The target is the flagellar protein FliJ from Limnohabitans: MRQARACWPVLVKKANDEVIQLQTELGQALARVDQLQASHQRLCNMYDEYRLKEQHTQTEALGMQASVNQRQFMVQLLNLQQRVALDLSKAQSTVAELRKKRILADIELQKMQALEEQDQLAVRRDQQKHEQRQLDELGVRQFNLRLQS

The starting design is a 68-residue minibinder: PEEVIRRFSPQDQRQLFIVIRAIRLFKRRGDRELFREARELFETVAARVAAGDPEAQRQFRRILEELR

The site is a mostly helical surface of the target, where hydrophobic L43, M46, F73, L77, L80 and V84 lie among polar and charged residues such as R42, Y50, E54, Q70, R83 and D87. The binder meets it with its second and third helices. All structures and outcomes here come from computation, not experiment. Each mutant is built on, and compared with, the best design so far, called the working design.

Q: Binder Q11 hydrogen-bonds to target E54, Q70 and the backbone of A66. Would Q11->D hurt binding?

A: Yes, it is predicted to hurt badly, and it is dropped. No reliable pose emerges. Aspartate is shorter, lacks glutamine's hydrogen-bond donor and brings negative charge toward target E54, any of which could be responsible.

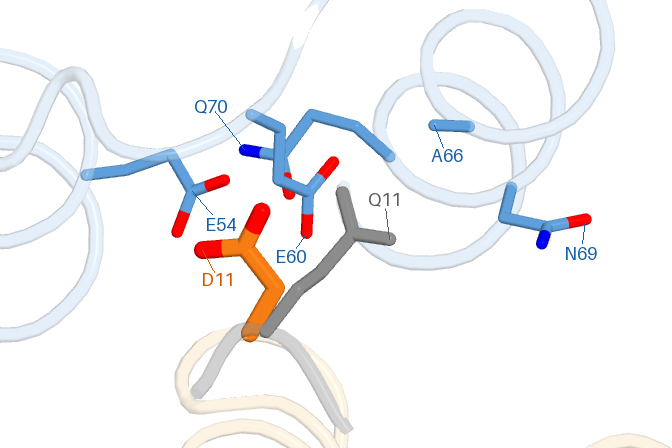
Q11->D overlaid on the earlier pose, with the old side chain gray, the new one orange, and target residues including E54, A66 and Q70 blue. In every panel, a dashed line is a polar contact in that particular model; a bond that most other predictions lack is treated as absent in the text.

Q: Binder E37 forms a salt bridge with target R83, and binder R48 rests against target N69. Would E37->Q/R48->E count as affinity maturation?

A: No, predicted affinity erodes, and the pair is discarded. The complex cannot be modelled with confidence. Neutralizing the partner of target R83 is a plausible cost, but the charge reversal at binder position 48 could matter too.

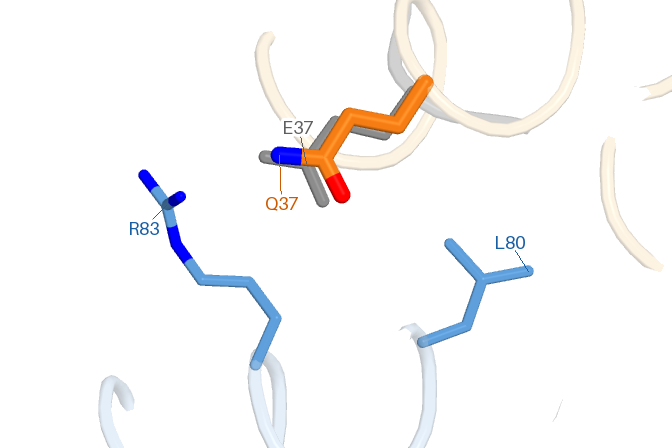
E37->Q beside target L80 and R83.

Q: Binder F26 lies against target L80 and V84. If we swap in F26->L, does the binder hold on any differently?

A: Yes, it should hold on better, and this becomes the working design. The leucine keeps target L80 and gives up V84, while neighboring binder L25 gains target L43. A smaller side chain that is still hydrophobic may let the helix settle more comfortably.

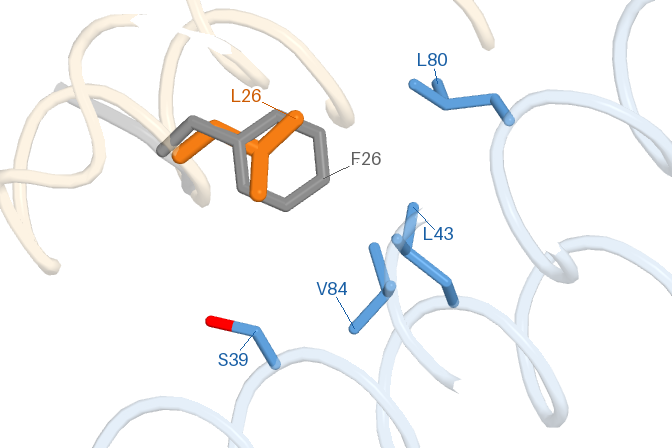
F26->L among target S39, L43, L80 and V84.

Q: Binder L34 touches target R83 and V84, and binder L41 touches target F73, Q76 and L77. Would L34->M/L41->I weaken binding?

A: Yes, a large loss is predicted, so both leucines stay for now. The mutant has no dependable pose. Both substitutions preserve hydrophobicity, which suggests that shape matters: methionine is longer, and isoleucine branches closer to the backbone. Their effects cannot be separated.

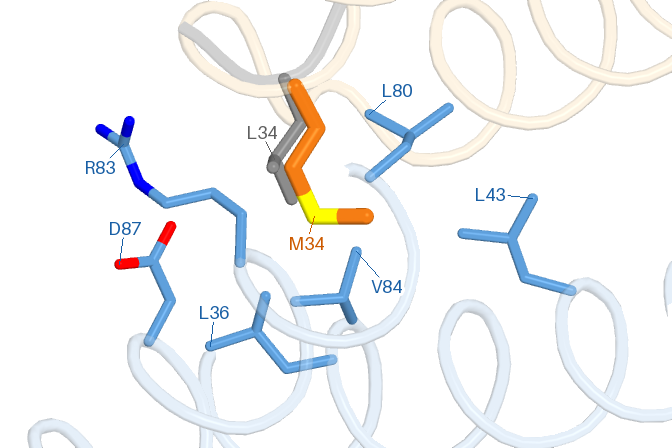
L34->M overlaid on the earlier pose, near target R83, V84 and D87.

Q: Binder R29 sits near the like-charged target R42, and binder L34 leans on target R83 and V84. Is R29->Q/L34->H an affinity-maturing change?

A: Yes, predicted affinity rises, and both substitutions join the working design. Binder Q29 only grazes target Q35, A38, S39 and R42, while binder H34 contacts target V84 and hydrogen-bonds to D87. Elsewhere, binder Q15 gains a hydrogen bond to target Q70, and binder L26 reaches target L43. Relieved repulsion and a polar partner for target D87 could each contribute.

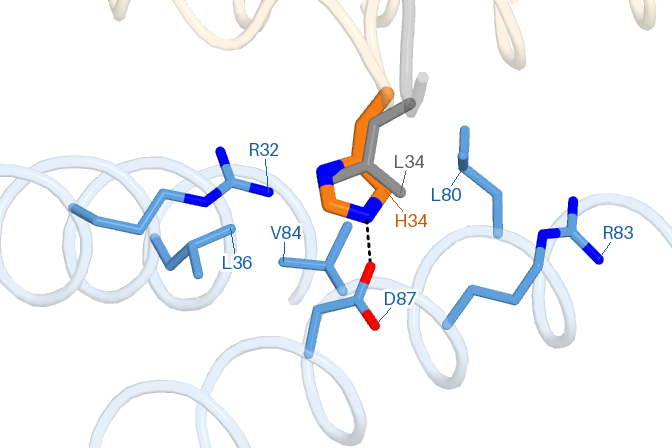
L34->H beside target R83, V84 and D87.

Q: Binder Q11 bonds to the backbone of target A66, while binder Q15 bonds to target Q70 and touches F73. Does the binder's grip change with Q11->M/Q15->I?

A: Yes, it is expected to loosen greatly, and the glutamines are retained. No trustworthy pose is found. Neither replacement can make its predecessor's hydrogen bond. Together with Q11->D, this suggests that position 11 needs a donor, though position 15 may share the blame here.

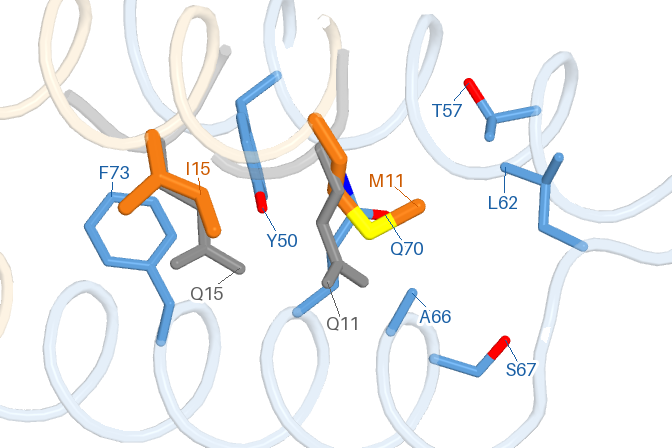
Q11->M/Q15->I near target Y50, A66, Q70 and F73.

Q: Binder A51 sits in a loop, with no lasting target contact. Would A51->R hurt how the binder sticks?

A: No, it likely has no real effect and is not kept. The arginine finds no consistent partner either, probably because it lies too far from the target.

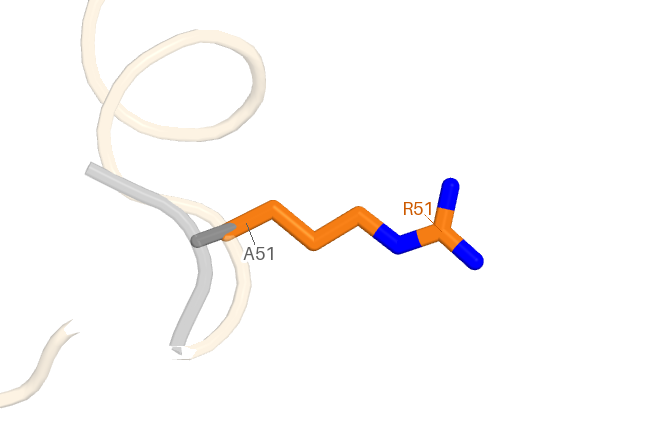
A51->R, with no target residue close enough to draw.

Q: Binder A22 touches target M46. Would A22->L mature affinity?

A: No, predicted affinity stays flat, and alanine remains. The leucine reaches both target L43 and M46, but binder L26 loses target L43 and binder Q15 loses its bond to target Q70. The added packing may simply be offset by these shifts.

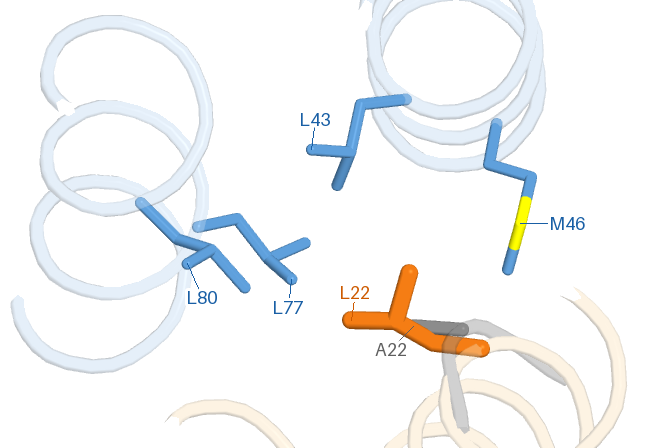
A22->L among target L43, M46, L77 and L80.

Q: Binder V19 rests on target F73. If we swap in V19->A, does the hold change?

A: Not really; it is modelled as about the same, and valine stays. Alanine loses the contact, while binder Q15 picks up hydrogen bonds to target Y50 and the backbone of N69. These may compensate, or the valine may contribute little, since other binder residues also cover target F73.

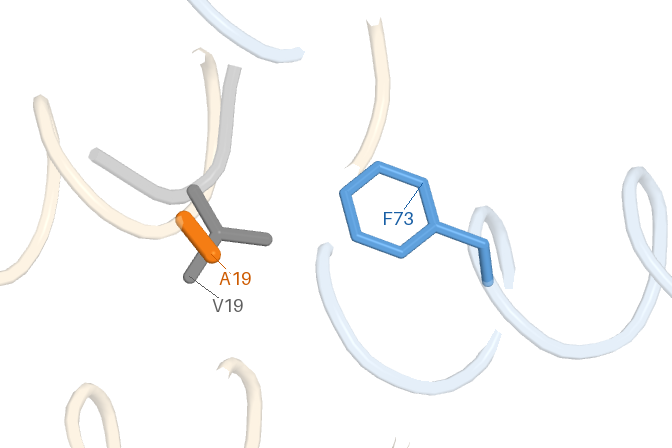
V19->A next to target F73.

Q: Binder R14 forms a salt bridge with target E54, and binder H34 touches target V84 and bonds to D87. Would R14->K/H34->K harm binding?

A: Yes, it is predicted to do great harm, and it is set aside. Binder K34 forms a salt bridge with target D87, but binder K14 loses target E54 and lies against Y50 and K53 instead. Binder Q11 also loses its bond to target A66. Lysine may be unable to reproduce arginine's reach and bonding geometry, although either substitution could drive the loss.

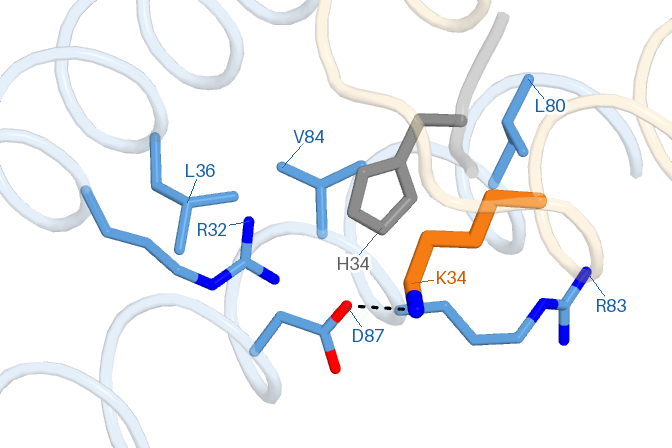
H34->K near target L80, R83, V84 and D87.

Q: Binder A22 contacts target M46, while binder E33 pairs with target R32 but also lies near the like-charged D87. Would A22->Y/E33->S count as affinity maturation?

A: No, computed affinity holds level, and neither is adopted. The tyrosine spans target L43, M46 and L80, and the serine makes no stable contact. Removing the glutamate removes both an attraction and a repulsion, which may cancel. As with leucine, position 22 seems to accept bulk without a clear benefit.

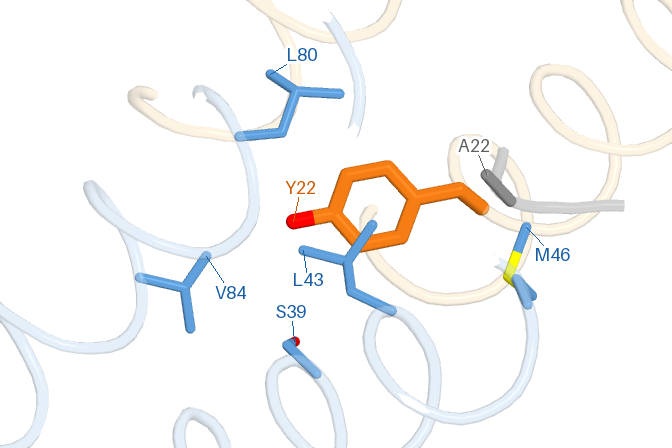
A22->Y near target L43, M46 and L80.

Q: Binder H34 contacts target V84 and hydrogen-bonds to D87. With H34->Y swapped in, does the binder hold on differently?

A: Yes, it is predicted to lose some hold, so histidine stays. Tyrosine keeps those contacts and adds target L36 and R83. However, binder Q15, G30 and E33 lose their polar links to target Q70, Q35 and R32, respectively. The larger ring may nudge the binder out of position.

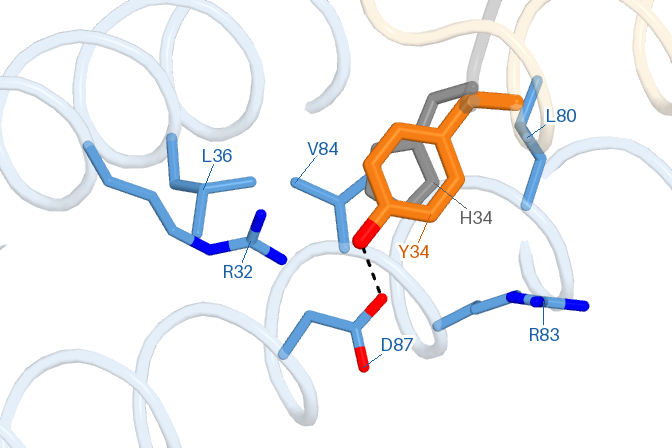
H34->Y among target L36, R83, V84 and D87.

Q: Binder Q15 bonds to target Q70 and touches F73, and binder H34 engages target V84 and D87. Would Q15->H/H34->Y hurt binding?

A: Yes, weaker binding is predicted, and the working design stands. Binder H15 still touches target F73 but bonds to Y50 instead of Q70. Binder Y34 makes the same contacts as before, and binder G30 again loses target Q35. The tyrosine alone already causes a decline, so the histidine is not shown to be harmful, though it brings no rescue.

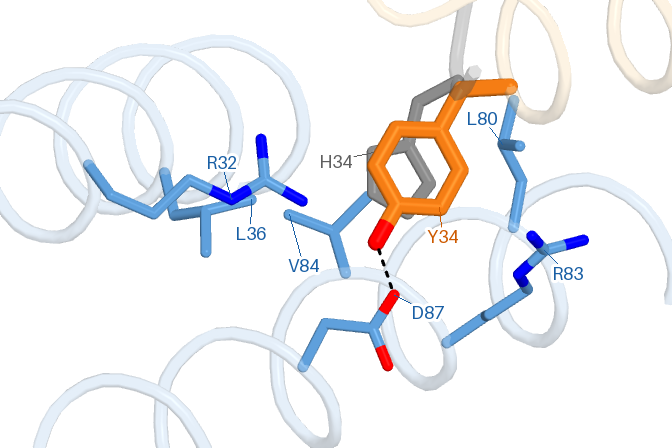
H34->Y in the double mutant, near target L36, R83, V84 and D87.

Q: Binder L25 lies along target R42, and binder L26 against target L43. Is L25->Q/L26->N an affinity-maturing change?

A: No, predicted affinity falls steeply, and both leucines are kept. The binder has no convincing pose. Polar amides probably make poor cover for target L43 and the hydrocarbon stem of R42, though the cost cannot be assigned to one position.

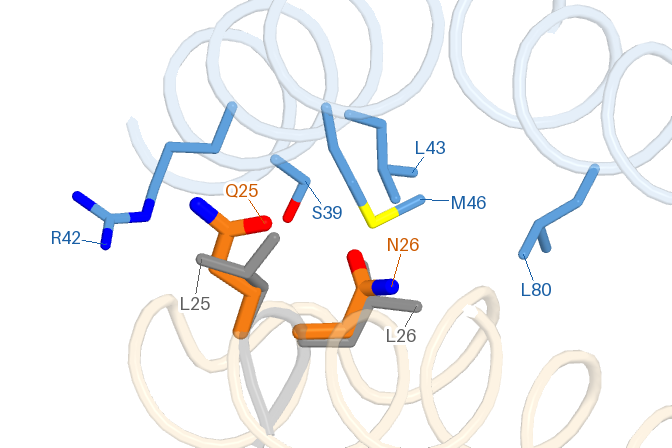
L25->Q/L26->N overlaid on the earlier pose, near target R42, L43 and M46.

Q: Binder R28 sits close to target R42, another positive charge. If we swap in R28->E, is the grip any different?

A: Yes, it is expected to tighten, and the substitution enters the working design. The glutamate forms a salt bridge with target R42. No other contact changes, so turning repulsion into attraction is the likely explanation.

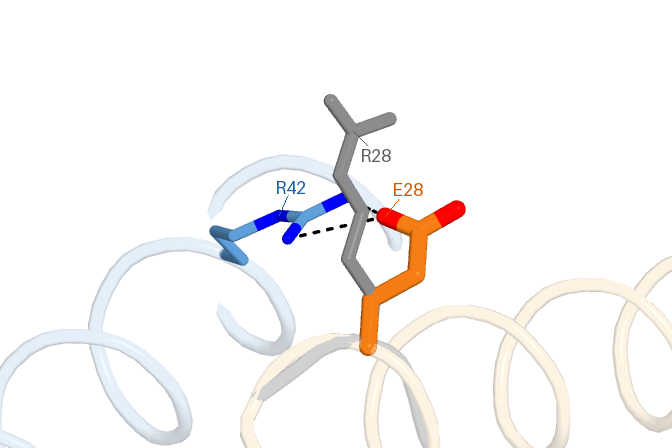
R28->E beside target R42.

Q: Binder R48 rests against target N69. Would R48->K hurt how the binder sticks?

A: No, the prediction is essentially unchanged, and arginine stays. Lysine hydrogen-bonds to target N69, and binder D31 gains a salt bridge with target R32, but these bring no clear advantage. Either long, positive side chain appears acceptable here.

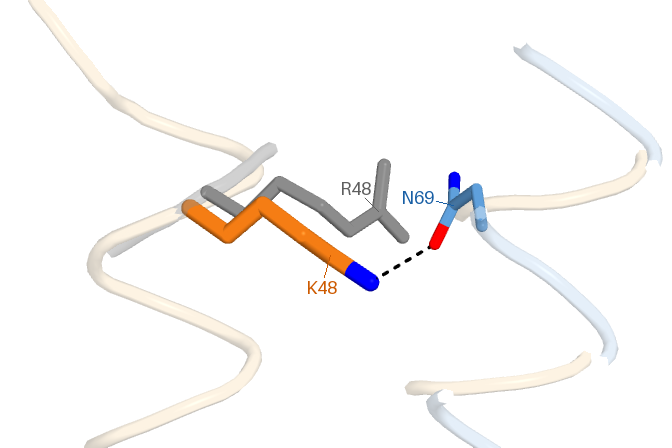
R48->K beside target N69.

The best design overall carries F26->L/R28->E/R29->Q/L34->H. It has a confidently modelled interface and is predicted to bind far better than the starting design.

Its sequence is: PEEVIRRFSPQDQRQLFIVIRAIRLLKEQGDREHFREARELFETVAARVAAGDPEAQRQFRRILEELR

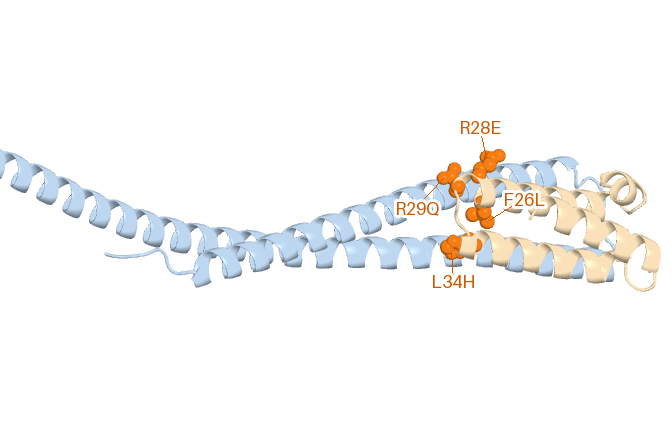
The final complex, with the target pale blue, the binder pale orange and the side chains that differ from the start as orange spheres.

Against this target, the predictions favor a hydrophobic center with well-matched polar edges. Binder I18, L25, L26, L41 and V45 cover target L43, M46, F73 and L77, with leucine preferred to phenylalanine at position 26. Near target R42, they favor glutamate at binder position 28 and, as part of a paired change, neutral glutamine at 29. Histidine at 34 suits target V84 and D87. They also support keeping the hydrogen bonds of binder Q11 and Q15 and the salt bridges from binder R14 to target E54 and binder E37 to target R83, although only Q11 is tested alone.

The predictions argue against aspartate at binder position 11, tyrosine at 34, a polar pair at 25 and 26, and positive charge facing target R42. Even conservative substitutions can be costly in pairs, as L34->M/L41->I suggests. Binder positions 19, 22, 48 and 51 tolerate some change, but extra contacts alone do not reliably improve predicted binding.